The target is a bacterial DsrE family protein: MAEELKLLIHVAQKERWDIATKNALNFLKTAKEGETLKVVLIANGDSVTRCTKCDRALFDNLKQLVLDGGKVFLCENSLRNFEIPKSRLPEVFDTVPAAIRALVDYQRDGWIYVRP

The starting binder was a nanobody (VHH): QVQLVESGGGLVQAGGSLRLSCAASGFTFSINNMGWYRQAPGKEREFVAAIFARGGSTYYADSVKGRFTISRDNAKNTVYLQMNSLKPEDTAVYYCAVKYTNPSNKLDFGLYWGQGTQVTVSS

Folding the sequences together gives this model.
């Protein structure tokens, strides 16, 4: 019987991307037999400003996270506030209309919230 | 229901080439990222290659970079893996994978696998 463990990581400041991404990758390595691990990053605020030009180390970690099945969502309201068009985002990112609503929706669906 | 059917595996001599195909159904192919993984006997399944739906960027494991090419044909709902300069260490069962996302509910996503196709590289 598979047990599903669902981790929701909130990135609200651009300086927190590195630790948040590493936390997600480390979490996925902790799977025990019979467990299915899922992880989602949701980013808002000034954190979105780092996403158009990630340094190599961050981009490589985000790529690995997405290849391992993680999802990374940026807040569209925040992107608009910083005048960042979706077309400039690397492919590792997806978006949600409002991060605050997405955070509520995930937590209502049993995801465990962490803000590194 | 998501279905992935791999084909094109077989026995090949070192230095040879094979082209794997994966026919996909049961989901909107054009909006989902696709990949290939492999598993050798007694080893964990490992990443080989991925192709993103948005932008079409490709990514490869270091062990296959420069030798393997992933591609997709959205009109045929098919993802391919061209494998050149094959080595005995490439021997494995190769699995097609989709990182499925429900476009109507982003909470609904998952990683799905095909049944696999055997690739054997002899020296």
């Amino acid at each position: 019987m598979a047990e599903e463990l669902k981790l929701l990581i909130h990135v609200a400041q651009k300086e927190r991307w590195d630790i948040a991404t590493k936390n997600a990758l480390n979490f996925l390595k902790t799977a025990k037999e019979g467990e299915t691990l899922k992880v989602v990053l949701i980013a808002n605020g000034d954190s979105v400003t780092r996403c158009t030009k990630c340094d190599r180390a961050l981009f490589d970690n985000l790529k690995q996270l997405v290849l391992d099945g993680g999802k990374v969502f940026l807040c569209e309201n925040s992107l608009r506030n910083f005048e960042i068009p979706k077309s400039r985002l690397p492919e590792v990112f997806d978006t949600v209309p409002a991060a605050i609503r997405a955070l509520v929706d995930y937590q209502r669906d049993g995801w465990i919230y962490v803000r590194p | 229901q998501v279905q992935l059917v791999e084909s094109g595996g077989g026995l090949v001599q070192a230095g040879g080439s094979l082209r794997l195909s994966c026919a996909a159904s049961g989901f909107t192919f054009s909006i989902n990222n696709m990949g290939w993984y492999r598993q050798a006997p007694g080893k964990e399944r490992e990443f080989v290659a991925a192709i993103f739906a948005r932008g079409g960027s490709t990514y490869y494991a270091d062990s296959v970079k420069g030798r393997f090419t992933i591609s997709r044909d959205n009109a045929k709902n098919t993802v391919y893996l061209q494998m050149n300069s094959l080595k005995p260490e490439d021997t494995a069962v190769y699995y097609c994978a989709v990182k499925y996302t429900n476009p109507s509910n982003k909470l609904d996503f998952g990683l799905y696998w095909g049944q696999g196709t055997q690739v054997t590289v002899s020296s």

The site ran from a helix carrying target Val66 and Leu67, across strands bearing Val40, Lys71 and Phe73, to a helix carrying Asp105 and Tyr106. The binder's framework met target Leu67, CDR2 held the target loop around Glu91, and CDR3 reached over the strands. Numbering is sequential along each chain rather than by an antibody scheme. All interfaces were modelled, and effects on binding were predicted from those models, not measured.

The first variant, Thr101→Tyr with Lys106→Tyr in CDR3, ranked far better than the start. Binder position 101 traded a hydrogen bond to target Lys71 for packing against Lys71 and Phe73. Position 106 gave up its salt bridge to target Asp94 and its bond to the Thr95 backbone, but the new ring lay against target Phe73, Val96, Ala102, Asp105 and Tyr106, with hydrogen bonds to Asp105 and, through its backbone, Tyr106. Burying more surface probably outweighed the lost polar contacts. Both edits were carried forward in the new incumbent, the best design so far.

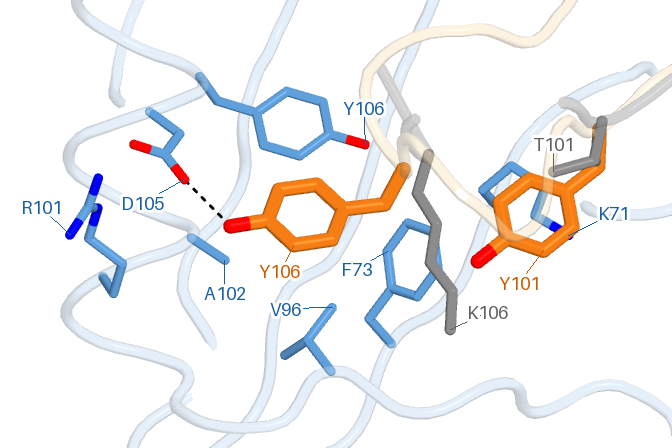
Lys106→Tyr and Thr101→Tyr, with old side chains gray, new ones orange, and target residues including Lys71, Phe73 and Asp105 blue. Here and below, any dashes link polar atoms that lie close in one sampled model; the text follows the consensus of the predictions, so the two can differ.

Tyr59→Arg in CDR2 with Phe109→Tyr in CDR3 ranked lower than the incumbent. The arginine left target Lys63 for Leu67 and lost the hydrogen bond to Glu91. Binder Tyr109 still touched target Val40, Lys71 and Trp111, but lost Tyr106 and the backbone hydrogen bond to Lys38, perhaps because a hydroxyl fitted poorly in that largely nonpolar spot.

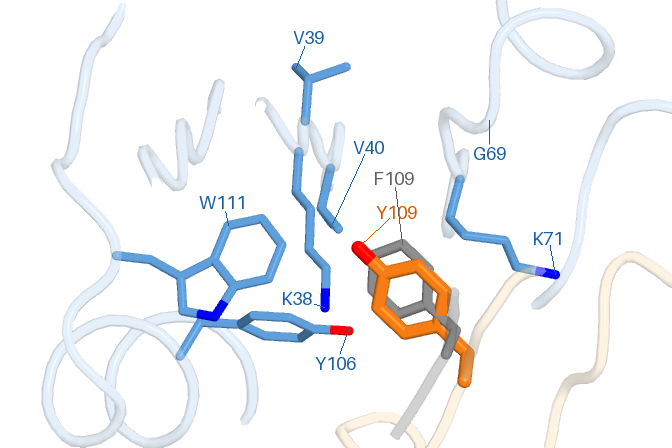
Phe109→Tyr among target Lys38, Val40, Lys71 and Trp111.

Predicted affinity was lower with Arg54→Asn in CDR2 and Leu111→Tyr in CDR3. The arginine had hydrogen-bonded to the backbone of target Leu89, Pro90 and Phe93, a natural job for a long side chain rich in donors. Asparagine only grazed target Glu91, and neither residue at binder position 111 made a lasting contact.

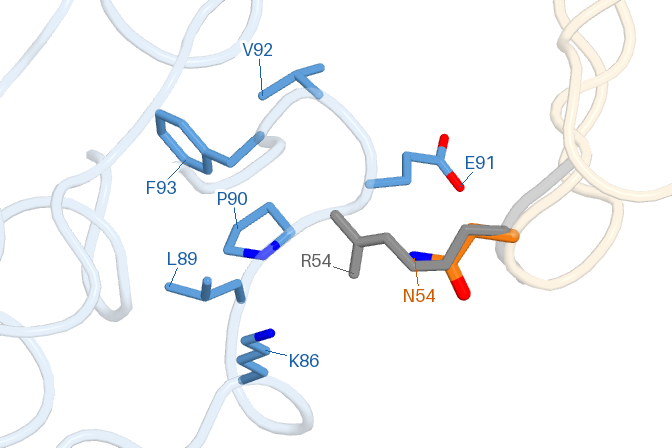
Arg54→Asn beside target Leu89, Pro90, Glu91 and Phe93.

Tyr101→Phe with Tyr106→Pro ranked far worse. Proline kept some packing but no longer reached target Ala102 or Asp105, while binder Phe101 exchanged target Phe73 for Asp94. Binder Phe52 also lost target Leu67, and binder Phe109 its bond to target Lys38, suggesting a disturbance that spread beyond the edited sites.

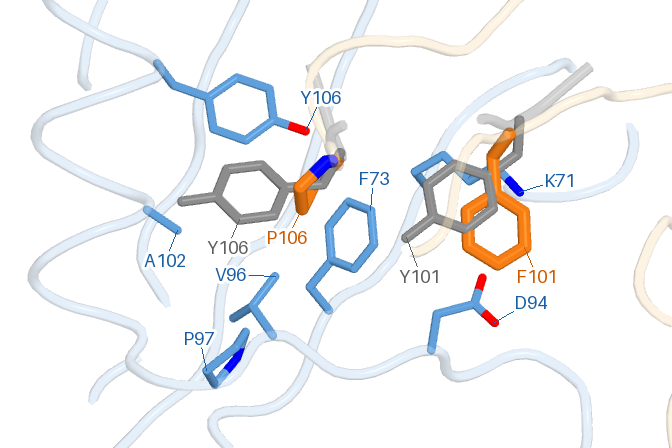
Tyr106→Pro and Tyr101→Phe with target Lys71, Phe73, Asp94 and Val96.

Arg54→Trp with Leu111→Asn was predicted to be deleterious. For all its size, tryptophan merely brushed target Glu91 and replaced none of the arginine's hydrogen bonds. The asparagine hardly reached target Gly69, and binder Lys99 came away from target Leu67.

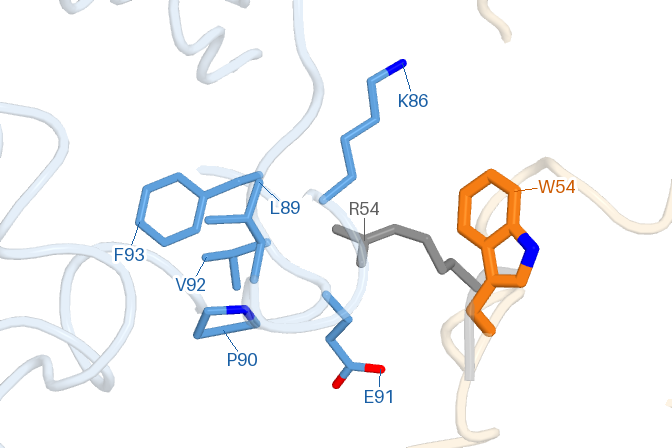
Arg54→Trp beside target Leu89 through Phe93.

Combining Tyr101→Phe with Phe109→Asp lowered predicted affinity. Binder Phe101 kept target Phe73 but lost Lys71. Aspartate gave up the packing on target Val40, Tyr106 and Trp111 and only skimmed Lys38 and Lys71, so the nearby positive charges apparently did not repay the loss of a hydrophobic side chain.

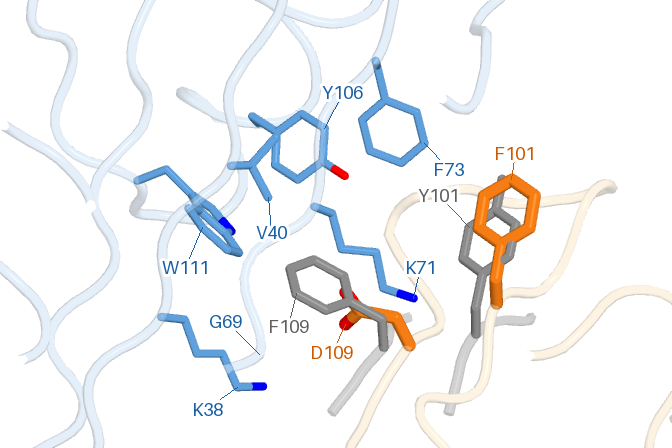
Phe109→Asp and Tyr101→Phe with target Lys38, Val40, Lys71 and Phe73.

Arg54→Tyr, paired with Lys99→Val in CDR3, ranked far lower. The original residues had bonded to the target's Glu91 loop and leaned on its Leu67, respectively. The variant could not be placed reliably on the target, so the loss of those contacts is only a plausible explanation.

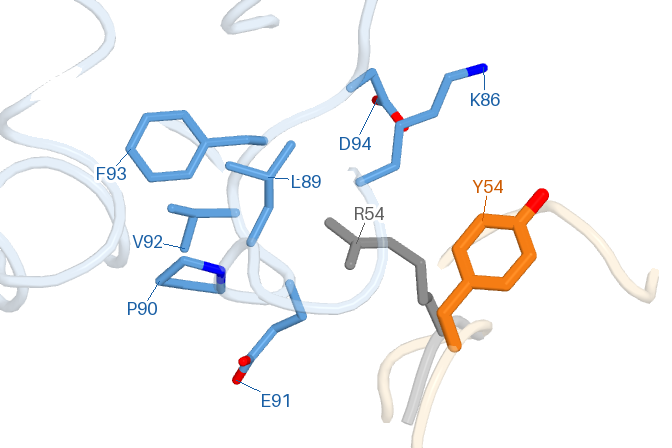
Arg54→Tyr, laid onto the earlier design's pose, near target Leu89 through Asp94.

Predicted affinity fell sharply with Phe52→His in CDR2 and Tyr106→Trp. No trustworthy binding geometry emerged. Histidine may have been too polar for target Val66, Leu67 and Val92, where the phenylalanine had sat, and tryptophan lacks the hydroxyl that probably engaged target Asp105.

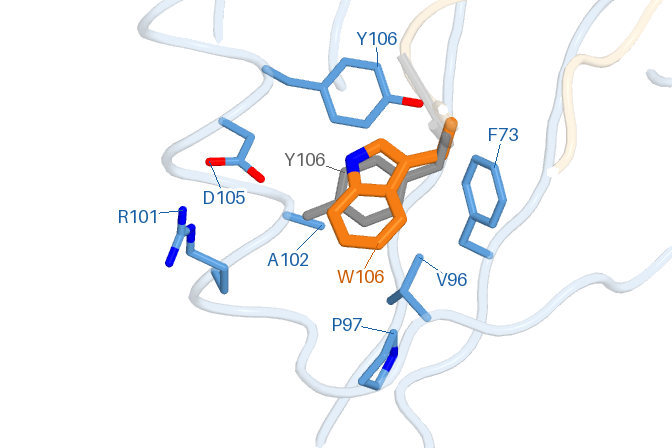
Tyr106→Trp with target Phe73, Val96, Ala102 and Asp105.

The variant carrying Arg54→Tyr and Tyr106→Leu ranked far worse. It removed hydrogen-bonding side chains from the target's Glu91 loop and Asp105 helix at once, but its position was too uncertain to show what the replacements did.

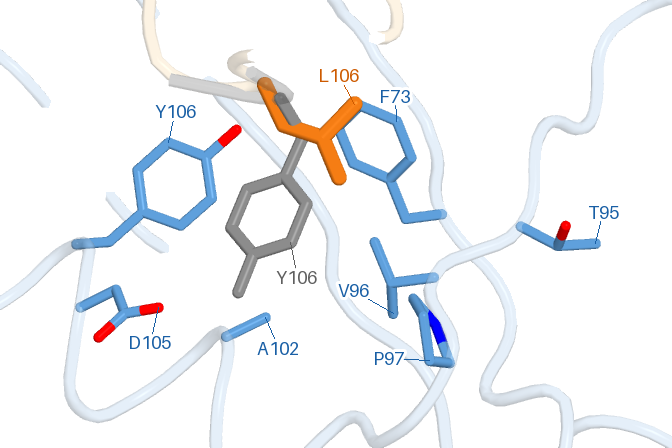
Tyr106→Leu near target Val96, Ala102, Asp105 and Tyr106.

Phe52→Asn with Leu107→Val in CDR3 was predicted to be strongly deleterious. The leucine had rested on target Asp105, Tyr106 and Asp109. Both edits reduced the nonpolar surface available for packing, a possible cause that the unresolved binding mode could not confirm.

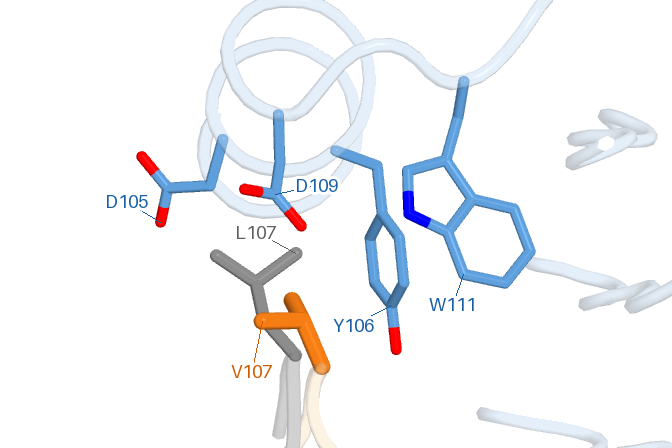
Leu107→Val with target Asp105, Tyr106, Asp109 and Trp111.

Arg54→Lys with Tyr106→Arg ranked far lower. Again there was no dependable model of the complex. Lysine keeps the charge but not the spread of hydrogen bond donors, and arginine offers no aromatic ring for target Val96 and Ala102; either could have mattered.

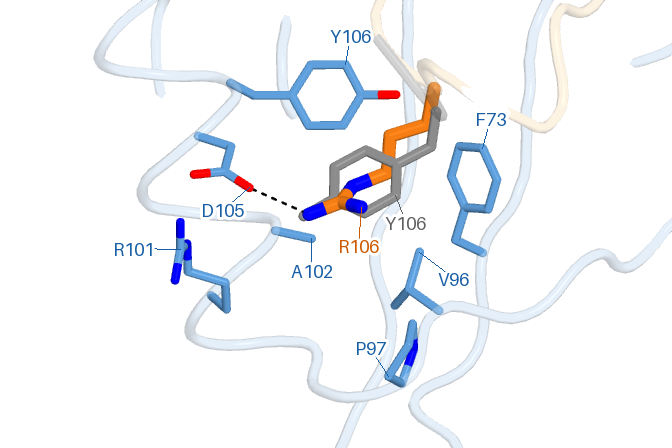
Tyr106→Arg near target Val96, Arg101, Ala102 and Asp105.

Tyr59→Phe with Gly110→Ala in CDR3 ranked worse. Without its hydroxyl, binder position 59 lost the hydrogen bond to target Glu91, although it kept Lys63 and gained Leu67. Binder Lys99 lost target Leu67. Position 110 had no stable contact either way, though alanine could have restricted the loop's shape.

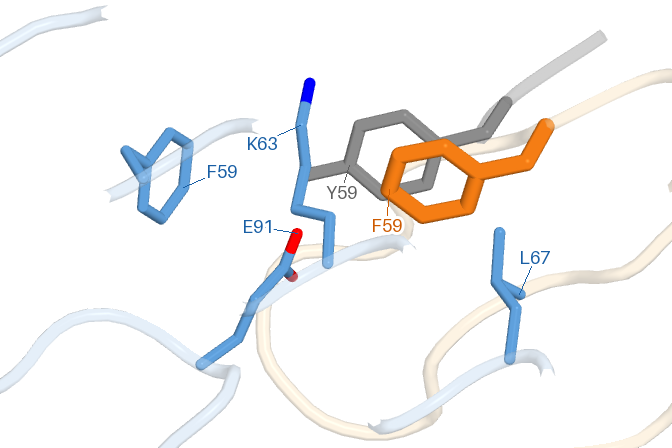
Tyr59→Phe with target Phe59, Lys63, Leu67 and Glu91.

With Tyr106→Leu and Leu107→Val, predicted affinity was far lower. Binder Leu106 still met target Phe73, Val96 and Tyr106 but not Ala102, and both new side chains lost target Asp105. The shorter residues seemed unable to cover that helix fully.

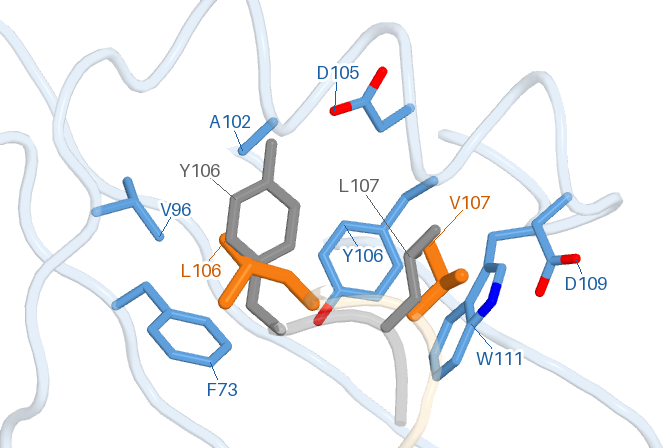
Tyr106→Leu and Leu107→Val with target Phe73, Asp105, Tyr106 and Asp109.

Lys99→Tyr with Phe109→Leu ranked far higher. The tyrosine lay on target Leu67 as the lysine had, and the leucine kept the backbone hydrogen bond to target Lys38 and the packing on Val40, Lys71, Tyr106 and Trp111. These unchanged partners do not explain the gain. A ring may suit target Leu67 better than a charged chain, or leucine may fit more comfortably, but neither edit was tested alone. This variant became the incumbent.

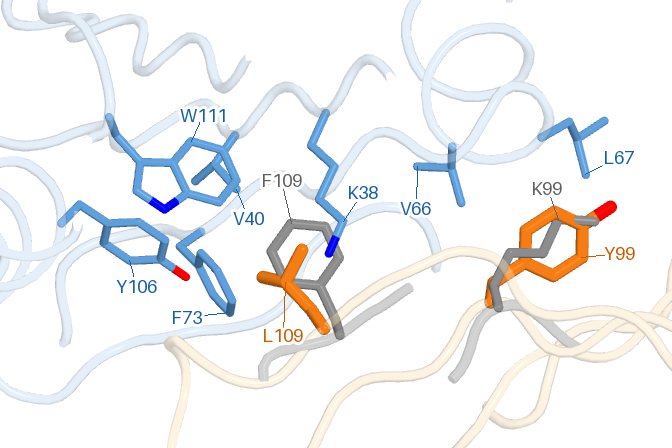
Phe109→Leu and Lys99→Tyr with target Lys38, Val40, Leu67 and Trp111.

Leu107→Thr with Leu111→Phe ranked lower than the new incumbent. Threonine retained target Asp105, Tyr106 and Asp109, and phenylalanine touched target Gly69, as binder Leu111 by then did. The losses lay elsewhere, hinting at a shift in seating: binder Phe52 left target Leu67, and binder Leu109 left target Lys71.

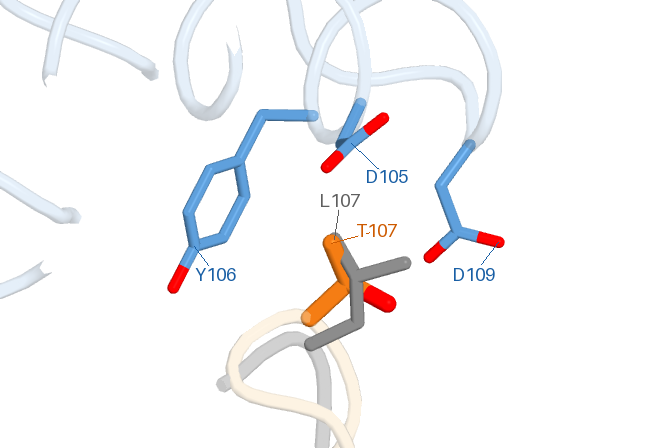
Leu107→Thr against target Asp105, Tyr106 and Asp109.

Leu107→Tyr with Leu111→Tyr gave much lower predicted affinity. Binder position 107 kept its partners, while 111 lost target Gly69, which binder Tyr99 picked up. Binder Tyr106 no longer packed against target Asp105, nor binder Leu109 against target Lys71, so the larger rings may have displaced their neighbours.

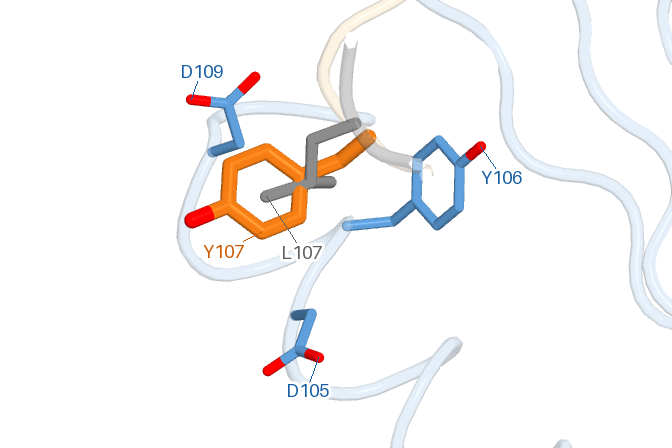
Leu107→Tyr against target Asp105, Tyr106 and Asp109.

Arg54→Thr with Leu111→Arg ranked far worse. Threonine was probably too short to span the target backbone from Leu89 to Phe93, and arginine put a charge where leucine had met target Gly69. With no convincing placement of the variant, both ideas remained conjecture.

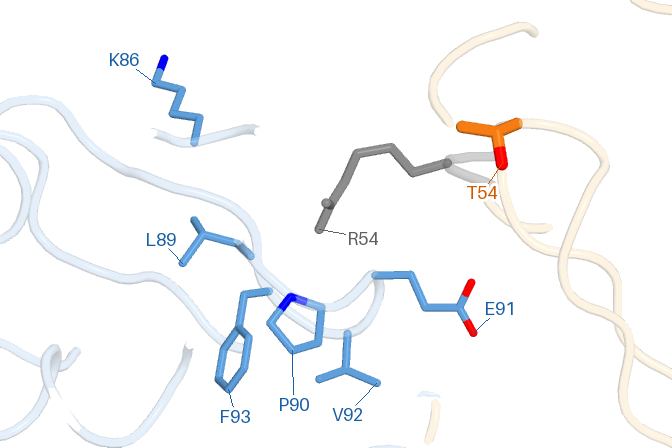
Arg54→Thr, laid onto the earlier design's pose, near target Leu89 through Phe93.

Tyr59→Asp with Tyr99→Leu was predicted to be deleterious. Aspartate stayed against target Lys63 but lost the hydrogen bond to Glu91, which it may have repelled. The leucine touched target Val66 as well as Leu67, while binder Phe52 lost target Val66 and Val92.

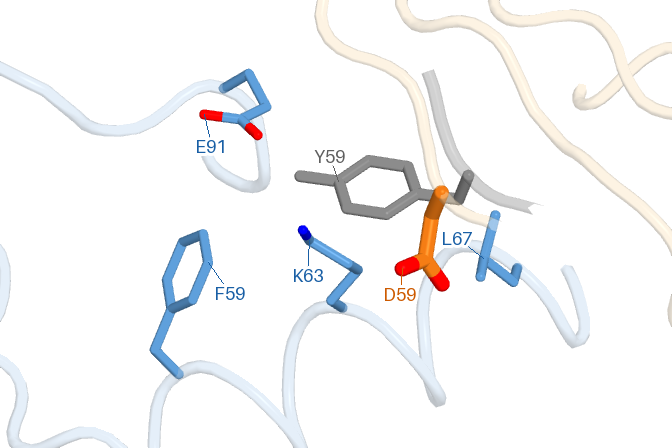
Tyr59→Asp with target Phe59, Lys63, Leu67 and Glu91.

The best design overall carried Lys99→Tyr, Thr101→Tyr, Lys106→Tyr and Phe109→Leu, all in CDR3. It ranked far better than the start, and its interface was predicted with confidence.

Its sequence was: QVQLVESGGGLVQAGGSLRLSCAASGFTFSINNMGWYRQAPGKEREFVAAIFARGGSTYYADSVKGRFTISRDNAKNTVYLQMNSLKPEDTAVYYCAVYYYNPSNYLDLGLYWGQGTQVTVSS

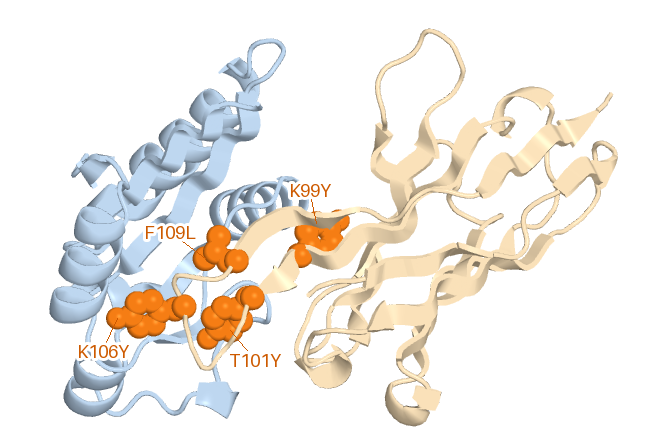
The final complex, with the target pale blue, the binder pale orange, and side chains that differ from the start as orange spheres.

Against this target, the predictions favor uncharged CDR3 side chains that pack well: tyrosine at binder position 99 on target Leu67, tyrosine at 101 on target Lys71 and Phe73, and tyrosine at 106 covering target Val96 and Ala102 while hydrogen-bonding to Asp105. They favor leucines at binder 107, against the target's Asp105 helix, at 109, beside target Val40 and Trp111, and at 111, near target Gly69. In CDR2 they favor Phe52 on the target's Val66 patch, Arg54 bonding to the target loop backbone, and Tyr59 bonding to target Glu91. Binder Tyr37, Phe47 and Ser57 also made contacts but were never varied.

Because the edits came in pairs, the cautions for individual binder positions are inferences. The predictions argue against replacing Arg54 or Tyr106, putting polar residues at 52 or 109, removing the hydroxyl at 59 or 101, and making 107 either smaller or bulkier.